Our starting design is an antibody Fv, modelled against a DUF3303 domain-containing protein from a Caldilineaceae bacterium.

The target sequence: MKFLIVSKPRGSILQNASPEAIQQGKDMIQQGMDKGIIEAAYGLVSGGSVWVVNVDSNESLATWLRRYKFIYVHDVEVTPITDLNDLLDGYISHRS

The starting design: VH: QVQLQQSGPGLVKPSQTLSLTCTVAGGSIRAGATTWSWIRQPAGKGLEWIGRIRYVGYTIYNPSLKSRVTISVDTSKNQFSLRLSSVTAEDTAVYYCARIRYLVEVDSDVLDVWGKGTTVTVSS VL: AIRMTQSPSSLSASVGDRVTITCQASQDISYYLNWYQQKPGKAPKLLIYVASRLYTGVPSRFSGSGFGTDFTFTISSLQPEDIATYYCQQAYSPRFTFGQGTKLEIK

Predicted starting complex, target first:
């Protein structure tokens, strides 16, 4: 199951973060990439980040987000997504 | 239930490339929290991890084999593959494909599904 | 690379005996240790993950413990079907390593 996550820090969290806290965030990204949970991660030029994550359940997503304290210090928007070509192929098949 | 189906030749000549394929059945190679792995075992010896791949193509290899190993994925066939170049008799082993599943609850990886193994002999 | 050392390399025990196998890591790996069973001619099978948790469908006579560098695998009452080679494996690094194995035979 794939999700688009838009994450924006509340207030000045990054401006006050220690180098160690920033490095922990980078390590979390690398671990998520290695584990096959994070498929892509980008910084928003205006502030915040965008993630494509792939997990096997809503419960796994909630556990993963909570472990890294995303929900405590960020405003997080979670949107279910799917492969666009698979979606479009389904539309073609239905109309044929 | 996910099953792993191995294929490839069991006999390879020295200096050639060993090539094996693993087909994912009963599930998707695109599954979340999942990476795909190769492991080998010489006769009467222990297990040696070769490497892992995510379906998007990201790989991690055993440093001792990194110069000779390539793992690749073909998502359209639900398959991943191993190539090991410049083989010698020391590469004679049973080769397994396996699923690495990241168990989010405990923040840890396991090898929870294994193929049946392919015996590969390197001989003239 | 993280080296995993198992003891003993082999052992013989009677049905009903308590069996203990140890595994030592070359560095602190927290609880990131798995145990596998490999019966002759078969692929390995996961038994225990994160040092102490039983995988789904694994009999309760199997158990594990440890943290850091020293880990223990126990069969509380050996059964005939437990004839196998047992491997520890660290999952602390994305680059996995296995112990050399412990061959278990029944007298």
């Amino acid at each position: 199951m794939k999700f688009l996550i838009v994450s924006k820090p509340r207030g000045s969290i990054l401006q006050n973060a220690s180098p160690e806290a920033i490095q922990q965030g980078k390590d979390m990204i690398q671990q998520g990439m290695d584990k096959g949970i994070i498929e892509a991660a980008y910084g928003l030029v205006s502030g915040g980040s965008v993630w494509v994550v792939n997990v096997d359940s809503n419960e796994s997503l909630a556990t993963w987000l909570r472990r890294y304290k995303f929900i405590y210090v960020h405003d997080v928007e979670v949107t279910p997504i799917t492969d666009l070509n698979d979606l479009l192929d389904g539309y073609i098949s239905h109309r044929s | 239930q996910v099953q792993l189906q191995q294929s490839g030749p069991g006999l390879v000549k020295p200096s050639q490339t060993l090539s094996l394929t693993c087909t994912v059945a009963g599930g998707s190679i695109r599954a979340g929290a999942t990476t795909w792995s190769w492991i080998r075992q010489p006769a009467g010896k222990g297990l040696e991890w070769i490497g892992r791949i995510r379906y998007v193509g990201y790989t991690i290899y055993n440093p001792s084999l990194k110069s000779r190993v390539t793992i690749s994925v073909d998502t359209s066939k639900n398959q991943f593959s191993l190539r090991l170049s410049s083989v010698t008799a020391e590469d004679t082993a049973v080769y397994y494909c396996a699923r690495i599943r990241y168990l989010v609850e405990v923040d840890s990886d396991v090898l929870d599904v294994w193929g049946k193994g392919t015996t590969v002999t390197v001989s003239s | 690379a993280i080296r995993m050392t198992q003891s003993p390399s082999s052992l013989s025990a009677s049905v009903g005996d308590r069996v203990t196998i140890t595994c030592q890591a070359s560095q602190d790996i927290s609880y990131y240790l798995n145990w596998y069973q490999q019966k002759p001619g078969k692929a390995p099978k996961l038994l225990i993950y994160v040092a102490s948790r039983l995988y789904t469908g694994v009999p309760s006579r199997f158990s594990g413990s440890g943290f850091g560098t020293d880990f223990t695998f126990t069969i509380s009452s050996l059964q005939p079907e437990d004839i196998a080679t047992y491997y520890c494996q660290q999952a602390y690094s994305p680059r996995f390593t296995f112990g050399q194995g412990t061959k278990l035979e029944i007298k």

Antibody residues carry H: or L: for heavy or light chain, numbered sequentially along each, while target residues have no prefix. The heavy chain makes the contacts. CDR-H1 lies against G36 and N54, CDR-H2 meets the stretch from Q30 to E39, and CDR-H3 reaches K35, D56 and the helix bearing W64 and R67. All structures and binding effects here are computed estimates that experiments would have to confirm.

We begin with H:R30Q/H:G32S in CDR-H1. The arginine bonds to N54 through its backbone and pairs with D83, while the glycine grazes G36, N54 and V55. The predicted effect on binding is neutral. The serine meets N54 and V55 and hydrogen-bonds to D56, but the arginine's bonds and one from H:A33 to N54 vanish, perhaps cancelling the gain. The start remains our working design.

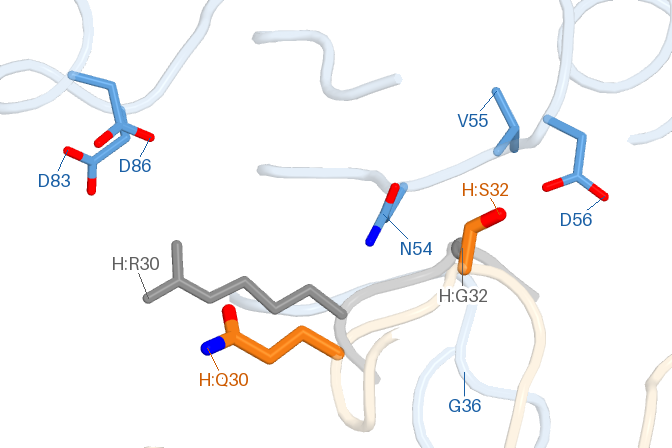
H:R30Q/H:G32S near target N54, V55, D56 and D83, with old side chains gray, new ones orange and target residues blue. The close-ups each come from a single predicted structure, whose polar contacts are dashed; only those that persist from model to model count as bonds in the text.

Next is H:T35I/H:D107Y. The threonine brushes D34, K35 and G36, and the aspartate rests against R67. If these replacements were made, binding would probably be severely compromised. No reliable pose emerges, so we cannot blame either one, though added bulk may crowd the interface. We keep neither.

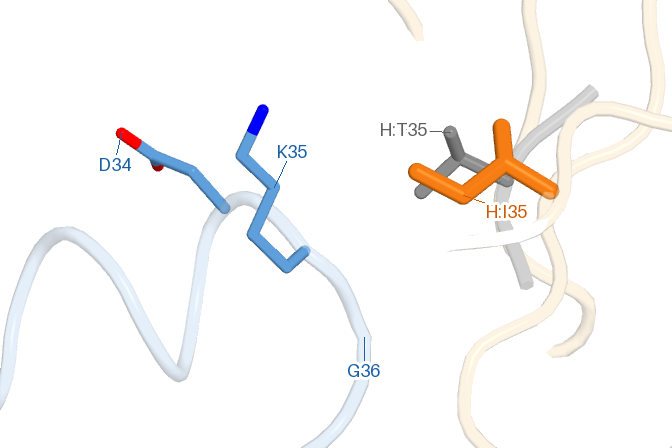
H:T35I beside target D34, K35 and G36.

Now take H:A33E, where the alanine makes backbone-to-backbone hydrogen bonds with G36 and N54. The predicted outcome is a loss of binding. The variant's placement is uncertain; possibly a long, charged side chain fits poorly in these surroundings. Alanine stays.

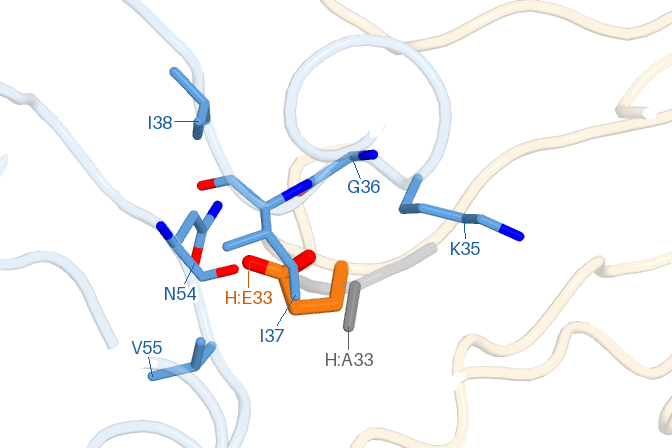
H:A33E overlaid on the earlier pose, near target G36, I37 and N54.

H:V104I enlarges a CDR-H3 valine that sits against S60, T63 and W64, its backbone bonded to R67. The computed effect is neutral. Isoleucine keeps T63, W64 and the R67 bond, trading S60 for I37, so either branched hydrophobe seems to fit. We retain valine.

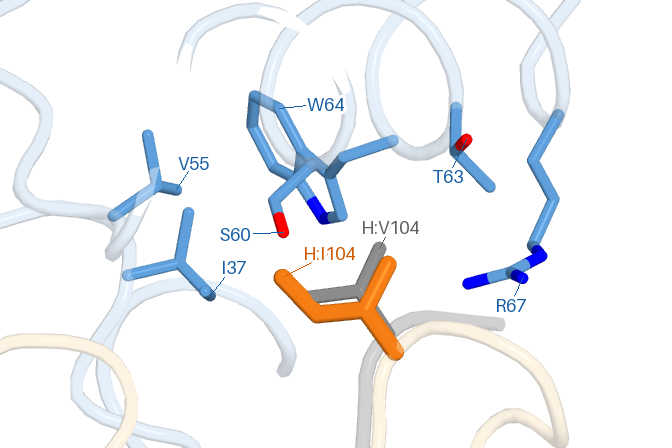
H:V104I among target I37, S60, T63, W64 and R67.

H:Y102I replaces a tyrosine that lies across K35 and I37 and hydrogen-bonds to R67. With this replacement, binding would probably be badly weakened. The model finds no dependable pose. Isoleucine offers neither a broad ring nor a hydroxyl, and both may matter, so tyrosine remains.

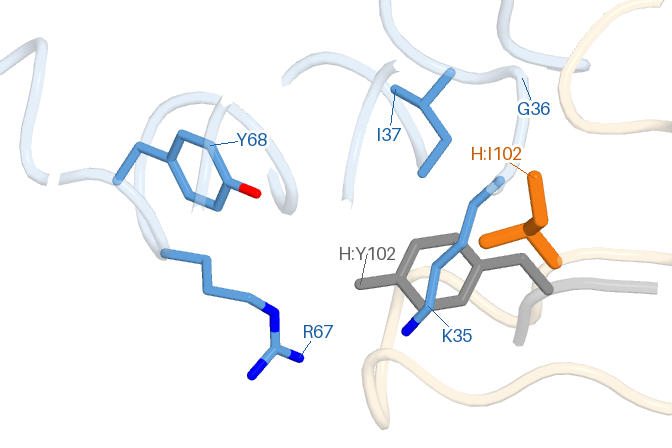
H:Y102I near target K35, I37 and R67.

In H:D109S, the outgoing aspartate forms a salt bridge with K35. The predicted outcome is a gain in binding. Serine makes no lasting contact, but H:D107 now pairs with K35. Perhaps the two aspartates competed for that lysine, and removing one eases their repulsion. This becomes the working design.

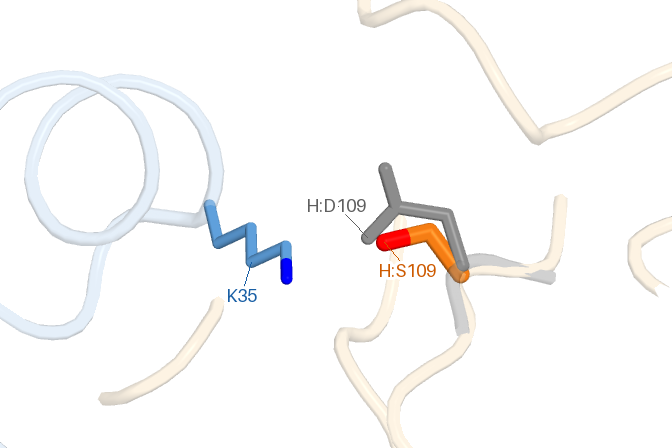
H:D109S beside target K35.

H:A33K puts lysine in place of the alanine whose backbone holds G36 and N54. The predicted effect is strongly negative, and the pose becomes unreliable. Both charges have now fared poorly here, suggesting a problem of fit in this setting more than of sign. We leave it behind.

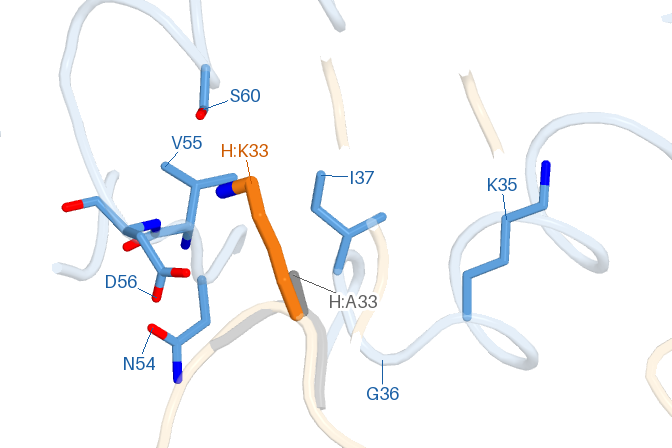
H:A33K overlaid on the earlier pose, near target G36, N54 and D56.

Now H:R30Q comes alone. The arginine bonds to N54 and D83, but also sits near the like-charged K2. If it were replaced, binding would probably be little changed. Glutamine keeps the backbone bond to N54, while H:Y58 loses touch with M33. Relief from K2 may offset the lost salt bridge. Arginine stays.

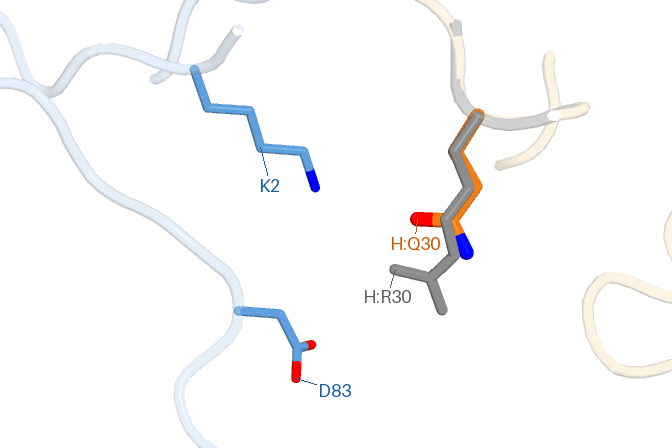
H:R30Q near target K2 and D83.

In H:T35R/H:Y55L, the threonine only skims D34 to G36, whereas the tyrosine leans on E39 and hydrogen-bonds to it and K2. The modelled outcome is a loss of binding. Arginine bonds to the backbone of D34 and K35, and H:E105 gains S60. But leucine holds nothing steadily, and the backbone bonds of H:R30 and H:A33 disappear. Those losses plausibly outweigh the gains, and we drop the pair.

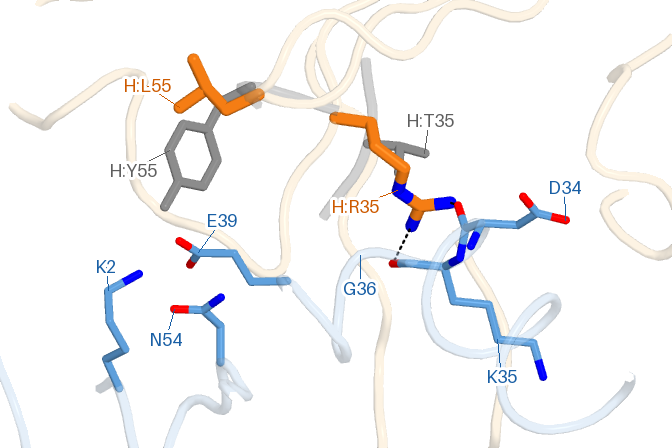
H:T35R/H:Y55L with target K2, D34, K35 and E39.

H:R54Y changes a CDR-H2 arginine that touches M33 and G36 and bonds to the backbone of M33 and I38. The predicted effect is positive. Tyrosine bonds to the G36 backbone and settles against G36, I38 and E39, while H:V56 also reaches E39. The ring may cover this patch better than a flexible, charged chain. It joins the working design.

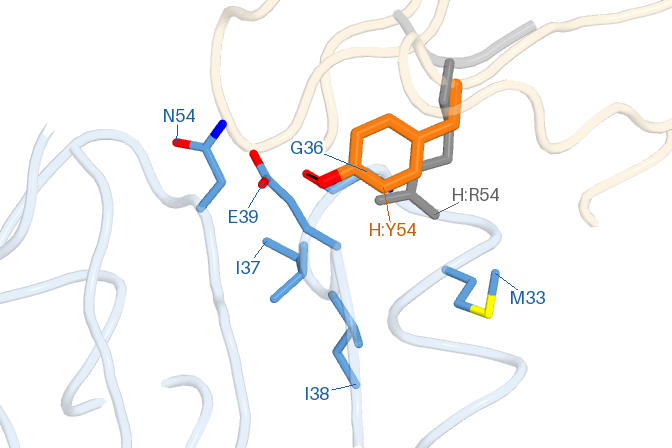
H:R54Y near target M33, G36, I38 and E39.

Next comes H:A33E/H:V104I, altering the alanine bonded to G36 and N54 and the valine against S60, T63 and W64. Together they would probably compromise binding severely. No trustworthy pose is found. Earlier single replacements cast suspicion on the glutamate, but this variant cannot separate the two. Neither is kept.

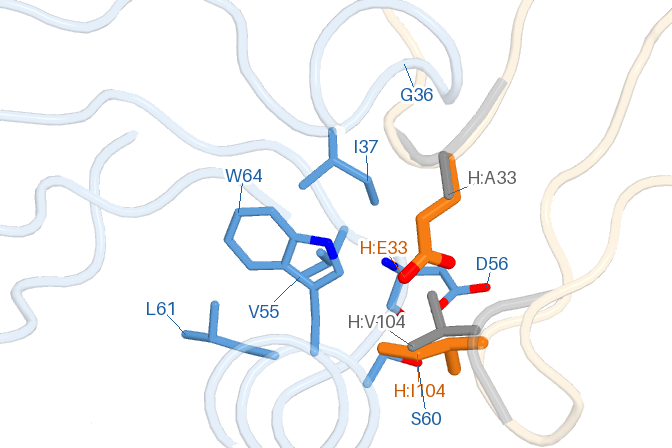
H:A33E/H:V104I overlaid on the earlier pose, near target G36, D56, S60 and W64.

H:A33E/H:Y54L changes that same alanine, along with the tyrosine covering G36, I38 and E39. The predicted outcome is a gain in binding. Glutamate keeps the backbone bond to G36, though not N54, nestles against I37, V55 and D56, and hydrogen-bonds to S60 and the D56 backbone, despite that residue's like charge. Leucine touches only G36. Perhaps a smaller residue at H:54 lets the glutamate settle, but leucine is not tested alone, so the credit belongs to the pair. Both enter the working design.

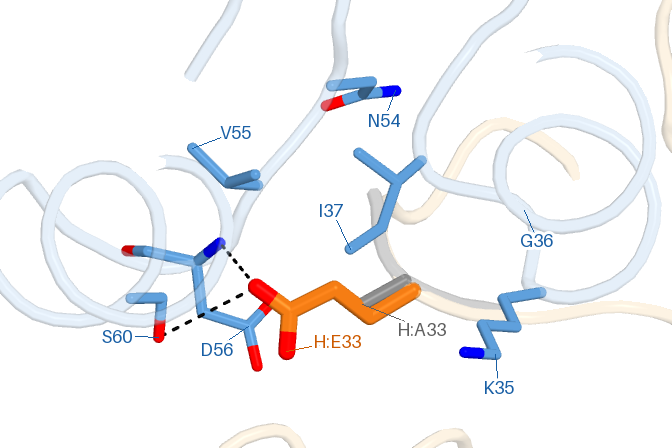
H:A33E among target G36, I37, V55, D56 and S60.

H:Y102R/H:V104D replaces the tyrosine on K35, I37 and R67 and the valine beside W64. The computed effect is strongly negative, with no credible pose. Arginine would face positive neighbours and aspartate a partly hydrophobic surface, so either could be responsible. We discard both.

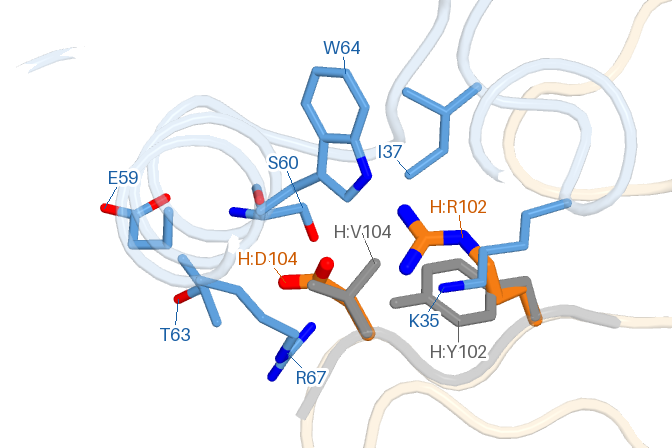
H:Y102R/H:V104D overlaid on the earlier pose, near target K35, I37, W64 and R67.

In H:G32S/H:T35K, both original residues make only glancing contact, glycine with G36, N54 and D56, threonine with D34 and G36. If these replacements were made, binding would probably suffer. Serine bonds to D56, and lysine to the backbone of D34 and K35. However, H:R30 and H:E33 lose their backbone bonds to N54 and G36, and H:Y58 trades Q30 for E39. The new contacts seem to unseat CDR-H1, and the working design stands.

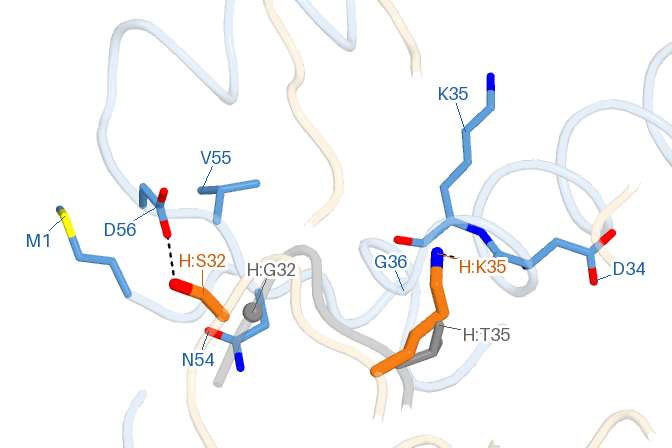
H:G32S/H:T35K near target D34, K35, N54 and D56.

L:R53T changes a CDR-L2 arginine with no persistent target contact. The predicted outcome is no real change in binding. Threonine makes no steady contact either, which probably explains the indifference. Arginine remains.

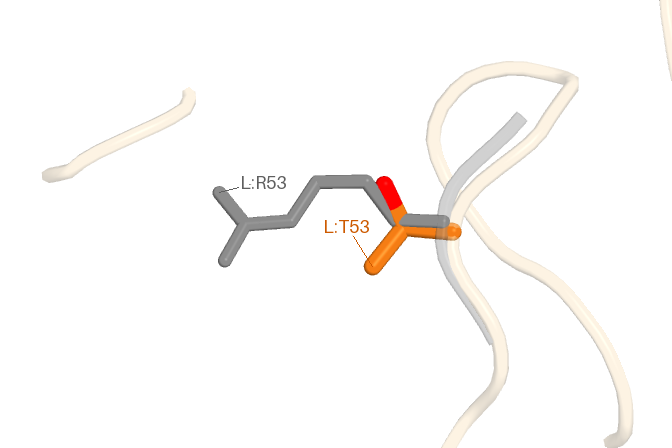
L:R53T, with no target residue close enough to draw.

H:G32R/H:R101Y replaces the glycine skimming G36, N54 and D56 and the arginine salt-bridged to D56. The predicted effect is strongly negative, and the complex cannot be placed reliably. Crowding at H:32, the missing salt bridge, or both could explain it. We keep neither.

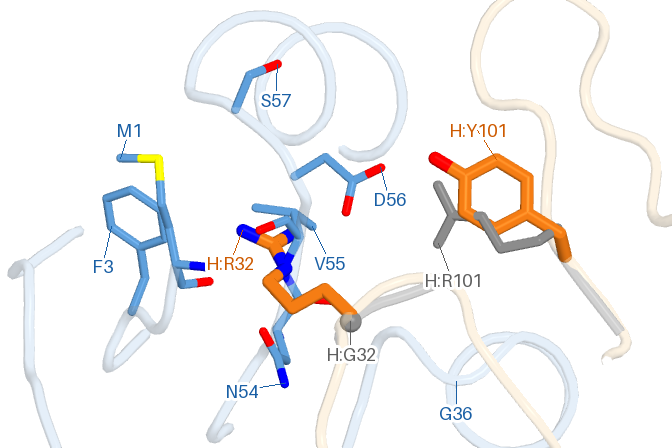
H:G32R/H:R101Y overlaid on the earlier pose, near target N54, V55 and D56.

The best design overall therefore carries H:A33E/H:R54L/H:D109S. It is predicted to bind far better than the start, with moderate confidence in the modelled interface.

Its sequence: VH: QVQLQQSGPGLVKPSQTLSLTCTVAGGSIRAGETTWSWIRQPAGKGLEWIGRILYVGYTIYNPSLKSRVTISVDTSKNQFSLRLSSVTAEDTAVYYCARIRYLVEVDSSVLDVWGKGTTVTVSS VL: AIRMTQSPSSLSASVGDRVTITCQASQDISYYLNWYQQKPGKAPKLLIYVASRLYTGVPSRFSGSGFGTDFTFTISSLQPEDIATYYCQQAYSPRFTFGQGTKLEIK

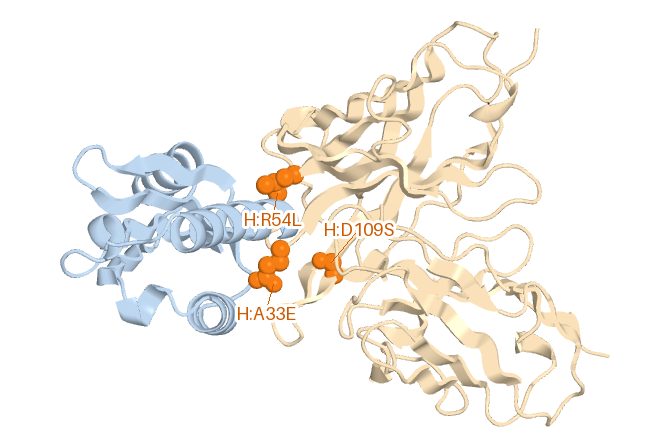
The final complex, target pale blue and binder pale orange, with side chains that differ from the start as orange spheres.

So what does this target want? In CDR-H3, the predictions favor tyrosine at H:102 across K35, I37 and R67, and a branched hydrophobe at H:104 against T63 and W64. They favor aspartate at H:107 serving both K35 and R67, with neutral serine at H:109. The modelled interface also rests on H:R101 pairing with D56, H:Y55 on K2 and E39, and H:Y58 on Q30 and D34, though none is tested alone.

At H:54, the predictions prefer tyrosine to arginine, and better still is leucine together with glutamate at H:33. They discourage that glutamate without its partner, lysine at H:33, and removing the ring at H:102. They also lean against enlarging H:32 or H:35, although those changes only come in pairs. Above all, they favor keeping the backbone of CDR-H1 bonded to G36 and N54, since new side-chain contacts bring no predicted gain when both of those holds are lost.